# Nanobody substitutions against a DUF1232 domain-containing protein

The target is a bacterial DUF1232 domain-containing protein, possibly just one domain of it. The site considered here is mostly helical, with a few loop residues.

Target sequence: MATTPMTLFAGLCADLPPPALAELRTAVQAHYAELVAAQAKDELIAVDLAELLATHLDTLLASAHLFTADARADLVGAARYFISDKDTIPDLKPCTGLDDDVQVFNHVARALGRPDLVITE

Starting nanobody (VHH, 121 residues): QVQLVESGGGLVQAGGSLRLSCAASGFTYSNYNMHWYRQAPGKEREWVAAIVEKYKITHYADSVKGRFTISRDNAKNTVYLQMNSLKPEDTAVYYCNVIDFDDDYDYSEYWGQGTQVTVSS

In silico complex, binder last:
């Protein structure tokens, strides 16, 4: 049975206390910076898309203290998916660039009532 | 079968108020989000407000914050958009939108037919 982006996302969902949420915001920005640095060696990295993901995740994380535990858990799942090293996950189907990251993020953006943050194109 | 019935549009002078309604029926799940969008002549459809029952969240576009209020009557399964301090720039067709989530991380999206709001100077 192949691991899908949504099944991996579901396993990453967990509520976090405020200090851990702050650490996650830092990790999102650090991962974006890693992708920017990596583009110098691999032109296929979609840094513009990574910027949208990191910016939109940070926007939601900044207000996560206003969410219920369930909403925070879903948001945490999307952020963890973005920063995860998916190359080390057995049985995950190959995915080019950040398409699966966008799929996971858009699901959470819709679920939280933020269709204005859904990433298109 | 899902049905969205919008009402409450009309012609109003600047500074006036209107209340839009969207009655929703036919959903198989209780986990759905309701939204208002609008489309002005010559512009793309834009998101206006959201109400998320599961997480008890409301969101507003910056252009309407403080003037518009989204609310829900669960007994009538109806969402309202109270529009106060209307401006000519609020002139648009207003659409009700529902995202209905199922247990498989999938969703269905439904749109109403729209109701015209015209704000004269």
């Amino acid at each position: 049975m192949a691991t899908t982006p949504m099944t991996l996302f579901a396993g990453l969902c967990a509520d976090l206390p405020p200090p851990a949420l702050a650490e996650l915001r830092t990790a999102v920005q650090a991962h974006y910076a890693e992708l920017v640095a990596a583009q110098a060696k691999d032109e296929l990295i979609a840094v513009d898309l990574a910027e949208l993901l990191a910016t939109h995740l940070d926007t939601l994380l900044a207000s996560a203290h206003l969410f219920t535990a369930d909403a925070r858990a879903d948001l945490v799942g999307a952020a963890r998916y973005f920063i995860s090293d998916k190359d080390t996950i057995p049985d995950l189907k190959p995915c080019t660039g950040l398409d699966d990251d966008v799929q996971v993020f858009n699901h959470v953006a819709r679920a939280l009532g933020r269709p204005d943050l859904v990433i298109t194109e | 079968q899902v049905q969205l019935v919008e009402s409450g549009g009309g012609l109003v002078q600047a500074g006036g108020s209107l209340r839009l309604s969207c009655a929703a029926s036919g959903f198989t799940y209780s986990n759905y989000n309701m939204h208002w969008y609008r489309q002005a002549p010559g512009k793309e459809r834009e998101w206006v407000a959201a109400i998320v029952e599961k997480y008890k969240i409301t969101h507003y576009a910056d252009s309407v914050k403080g003037r518009f209020t989204i609310s829900r009557d669960n007994a009538k399964n109806t969402v309202y958009l109270q529009m106060n301090s209307l401006k000519p720039e609020d002139t648009a067709v207003y659409y009700c939108n529902v995202i209905d989530f199922d247990d498989d991380y999938d969703y269905s999206e439904y749109w109403g037919q729209g109701t015209q709001v015209t704000v004269s100077s």

Numbering runs sequentially along each chain and follows no antibody scheme. All structures and changes in binding are computed, not measured. Each round is compared with the baseline, the best design so far.

## Round 1: Y55T

Problem: Does Y55T in CDR2 improve predicted binding?

Solution: No, it worsens it, and the starting design stays. Neither version has a reliable placement on the target, so contacts cannot explain the loss.

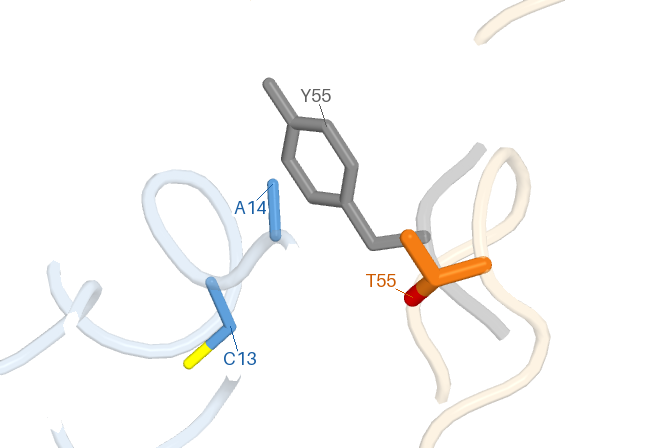
Y55T near target Cys13 and Ala14, with the old binder overlaid on the new pose, the old side chain gray, the new one orange and target residues blue. The close-ups each come from a single predicted structure, whose polar contacts are dashed; the text counts only contacts that most of the models share.

## Round 2: A50P

Problem: The A50P variant and the baseline are predicted to bind about equally. True or false?

Solution: False; the variant is predicted to bind worse and is dropped. Proline may strain the backbone at the start of CDR2, but both poses are too uncertain to interpret.

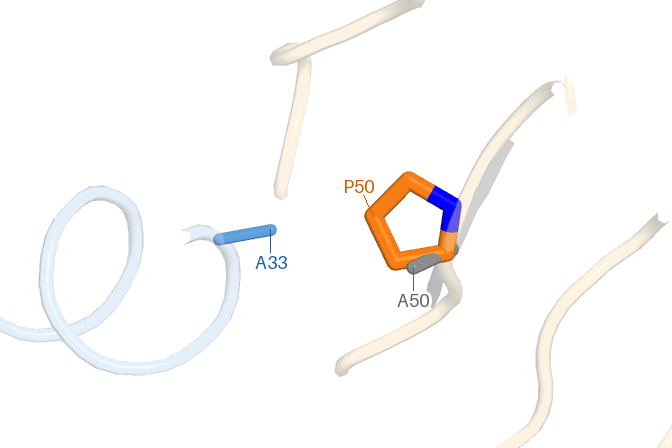
A50P near target Ala33, with the old binder overlaid on the new pose.

## Round 3: I99L

Problem: Does I99L in CDR3 gain or lose predicted affinity?

Solution: It gains predicted affinity and becomes the baseline. The previously uncertain binder now has a defined placement, with its Leu99 against target Arg110. Leucine branches farther from the backbone than isoleucine, which may fit the arginine's hydrocarbon stem better.

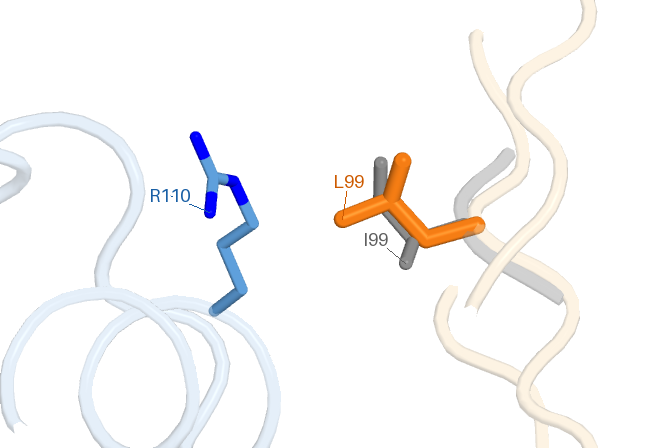
I99L beside target Arg110.

## Round 4: Y29S and D104N

Problem: Where does the variant with Y29S and D104N rank in predicted binding?

Solution: Above the baseline, so both substitutions carry forward. CDR1 loses an aromatic ring and CDR3 a negative charge, but neither position touches the target consistently, before or after. Contacts leave the gain unexplained, and neither substitution can be credited alone.

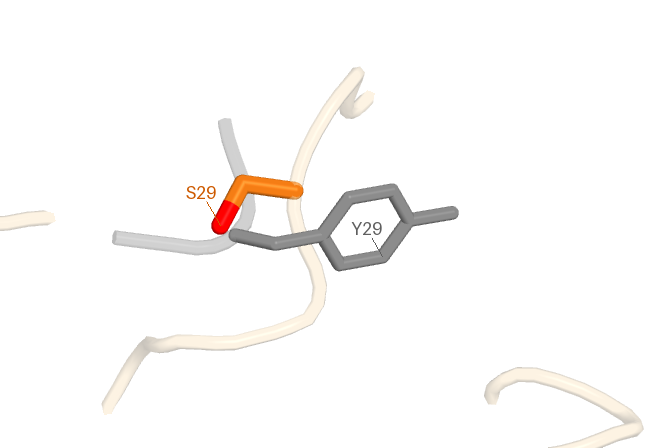
Y29S, with no target residue near enough to draw.

## Round 5: D100E and S108D

Problem: Do D100E and S108D in CDR3 make a better predicted binder?

Solution: Yes, and both join the baseline. One lengthens an acidic side chain and the other adds a negative charge. Old and new residues alike lack stable target contacts, so the effect may be indirect, and it belongs to the pair.

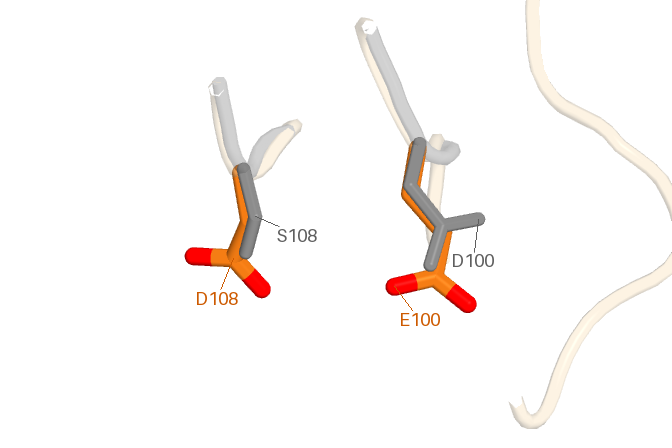
D100E and S108D, with no target residue close enough to show.

## Round 6: Y32R

Problem: Y32R in CDR1 leaves predicted binding about the same. True or false?

Solution: True, and the baseline stays. Neither tyrosine nor arginine engages the target here. Elsewhere, binder His59 gains contact with target Phe67, while binder Tyr105 loses contact with target Phe9. These shifts may offset each other or simply matter little.

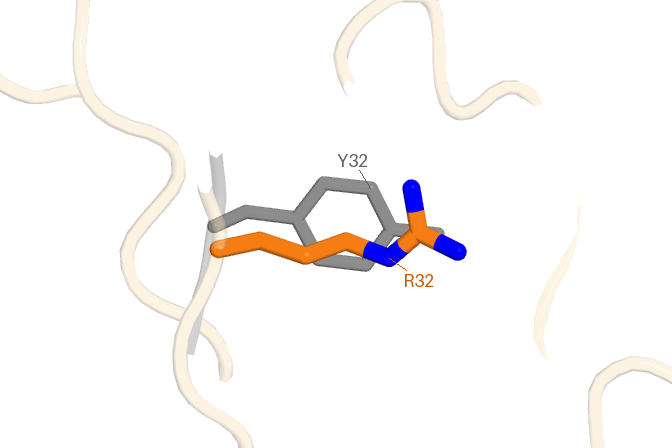
Y32R, with no target residue in drawing range.

## Round 7: Y55K

Problem: Is the Y55K variant expected to gain or lose affinity?

Solution: It loses a great deal of predicted affinity and is discarded. In the baseline, binder Tyr55 rests against target Asp70, Ala71 and Leu112 and hydrogen-bonds to Asp74. With lysine, the binder no longer has a dependable pose. A positive charge might seem suited to those aspartates, but a flexible chain probably cannot replace a broad ring that also holds a hydroxyl in position.

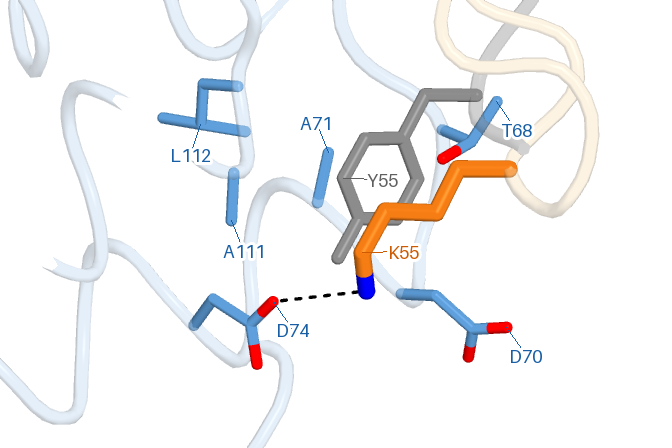
Y55K among target Thr68, Asp70, Ala71, Asp74, Ala111 and Leu112.

## Round 8: I57L

Problem: How does I57L in CDR2 rank against the baseline in modelled binding?

Solution: Above it, making this the new baseline. Binder residue 57 lies against target Phe67 both before and after. Since the partner and the hydrophobic character are unchanged, the gain plausibly comes from leucine's shape fitting the aromatic ring better.

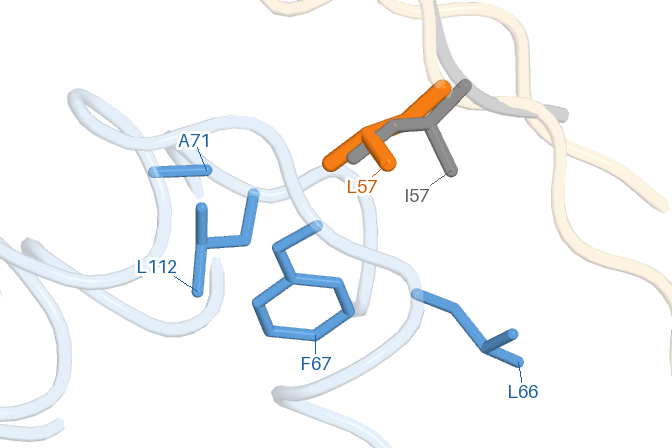
I57L with target Leu66, Phe67, Ala71 and Leu112.

## Round 9: D106N

Problem: Does D106N in CDR3 improve computed binding?

Solution: No, it is about the same, so binder Asp106 stays. Neither the acid nor the amide makes a lasting target contact, which may be why removing the charge matters little.

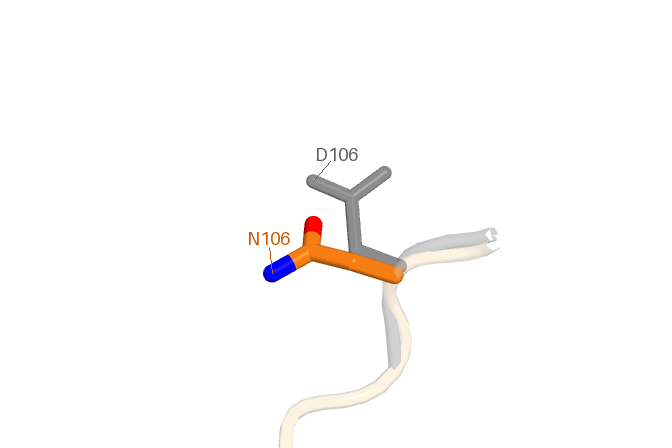
D106N, with no target residue near enough to show.

## Round 10: H35L

Problem: The H35L variant and the baseline are expected to bind about equally. True or false?

Solution: True, and the binder keeps His35. Histidine and leucine at this CDR1 position both sit against target Pro115. The proline ring seems to need only a surface to lean on, which either side chain supplies.

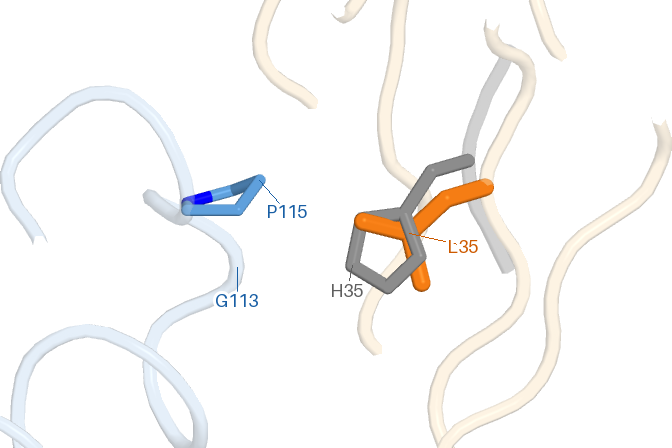
H35L beside target Gly113 and Pro115.

## Round 11: Y105N and Y107R

Problem: Do Y105N and Y107R in CDR3 raise or lower predicted affinity?

Solution: They lower it sharply, and neither is kept. Binder Tyr105 lies against target Met6 and His107, whereas the smaller asparagine retains only His107. Binder Tyr107 both presses against target Arg110 and hydrogen-bonds to it. Its arginine replacement still touches Arg110, but loses the hydrogen bond and brings positive charges together. Lost packing and repulsion are both plausible causes, and this round cannot separate them.

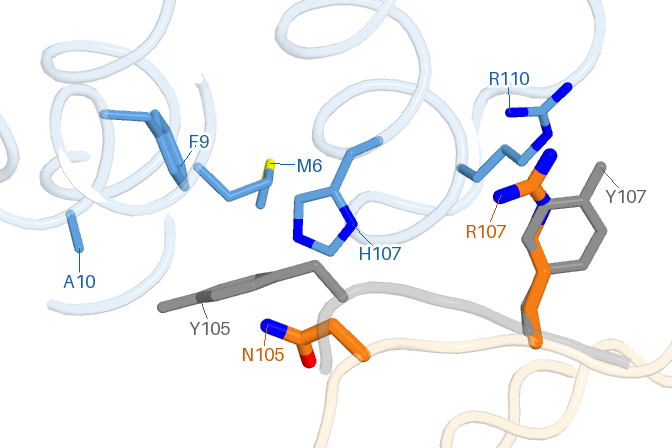
Y105N and Y107R with target Met6, Phe9, Ala10, His107 and Arg110.

## Round 12: Y32R and T58I

Problem: Where does Y32R combined with T58I rank in predicted binding?

Solution: Level with the baseline, which stays. Neither binder position holds a target contact in either design. Although residue 58 directly follows Leu57 in CDR2, making it more hydrophobic adds no packing against the target.

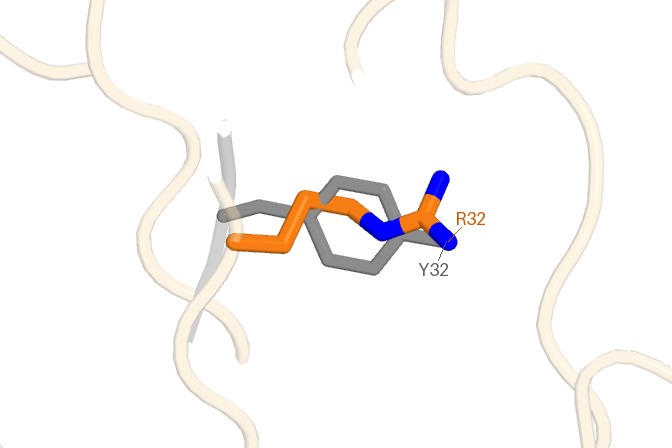
Y32R in the variant also carrying T58I, with no target residue close enough to draw.

## Round 13: Y32R and D106N

Problem: Do Y32R and D106N together make a better predicted binder?

Solution: No, an equivalent one, so the baseline is unchanged. Both positions remain without persistent target contacts. Each substitution is neutral alone, and together they suggest that a modest shift toward positive charge is tolerated away from the contacts.

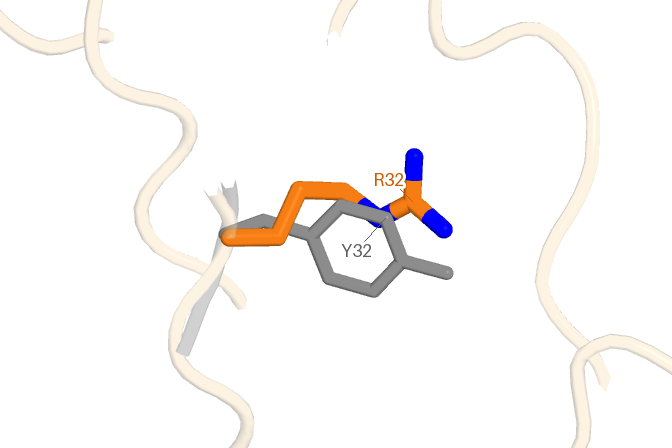
Y32R in the variant also carrying D106N, with no target residue in range.

## Round 14: Y107D

Problem: The Y107D variant roughly matches the baseline in modelled binding. True or false?

Solution: False; it is predicted to bind far worse and is dropped. Binder Tyr107's packing and hydrogen bond with target Arg110 give way to an aspartate that only grazes target His107 and Arg110. The charge is complementary, but the side chain is probably too short to use it. Together with round 11, this suggests that tyrosine's ring and hydroxyl serve better here than a charge of either sign.

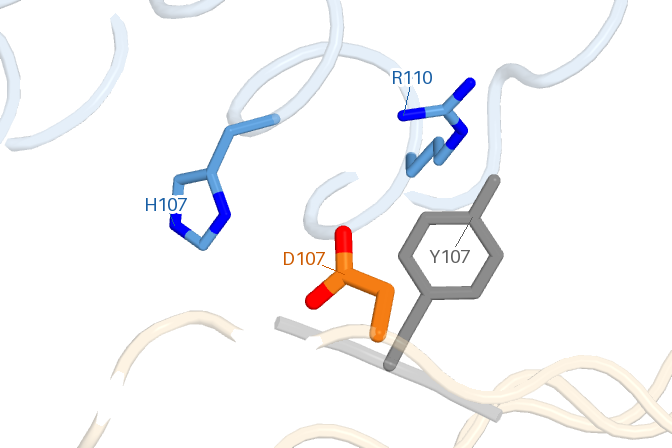
Y107D near target His107 and Arg110.

## Round 15: Y55D

Problem: Does Y55D gain or lose computed affinity?

Solution: It suffers a large predicted loss, and the baseline stands. Binder Tyr55 nestles against target Asp70, Ala71, Ala111 and Leu112 and hydrogen-bonds to Asp74, while the aspartate variant cannot be placed reliably. Repulsion from the target's aspartates may contribute. However, threonine and lysine also fare worse than tyrosine, so loss of the phenolic ring is the likelier common cause.

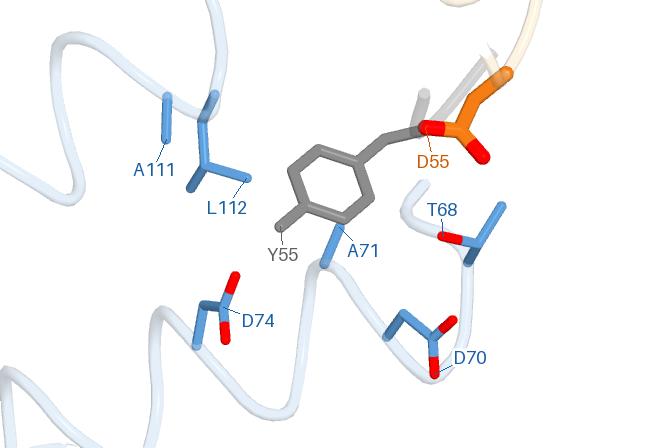
Y55D overlaid on the earlier design's pose, with target Thr68, Asp70, Ala71, Asp74, Ala111 and Leu112.

## The final design

The best design is the one from round 8, carrying Y29S, I57L, I99L, D100E, D104N and S108D. It is predicted to bind far better than the start, although confidence in its modelled interface is only moderate.

Final sequence: QVQLVESGGGLVQAGGSLRLSCAASGFTSSNYNMHWYRQAPGKEREWVAAIVEKYKLTHYADSVKGRFTISRDNAKNTVYLQMNSLKPEDTAVYYCNVLEFDDNYDYDEYWGQGTQVTVSS

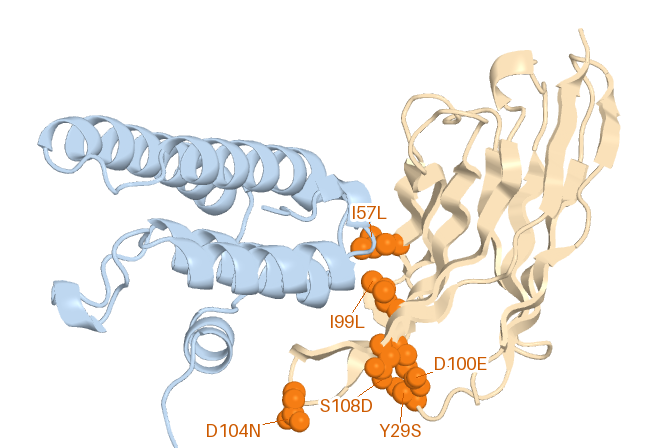
The final complex, with the target pale blue, the binder pale orange and side chains that differ from the start as orange spheres.

## What this target wants from a binder

The predictions favor tyrosines that combine packing with hydrogen bonding: binder Tyr55 at target Asp74 and its helical surroundings, and binder Tyr107 at target Arg110. They also prefer leucine to isoleucine at binder positions 57 and 99, against target Phe67 and Arg110 respectively. Binder position 35 accepts histidine or leucine against target Pro115. Binder Tyr105 covers target Met6 and His107, though its contribution is never isolated.

Other modelled contacts complete the interface, with their preferences largely untested. Binder Asn33 hydrogen-bonds to the target backbone at Arg110 and Ala111, residues that binder Phe101 also touches. Binder His59 hydrogen-bonds to the backbone of target Leu112 and, with binder Ala50 and framework Trp47, covers the target from Gly113 to Asp116.

The predictions disfavor proline at binder position 50, threonine at 55 and, above all, trading Tyr55 or Tyr107 for a charged residue, even one that complements the neighboring target charge.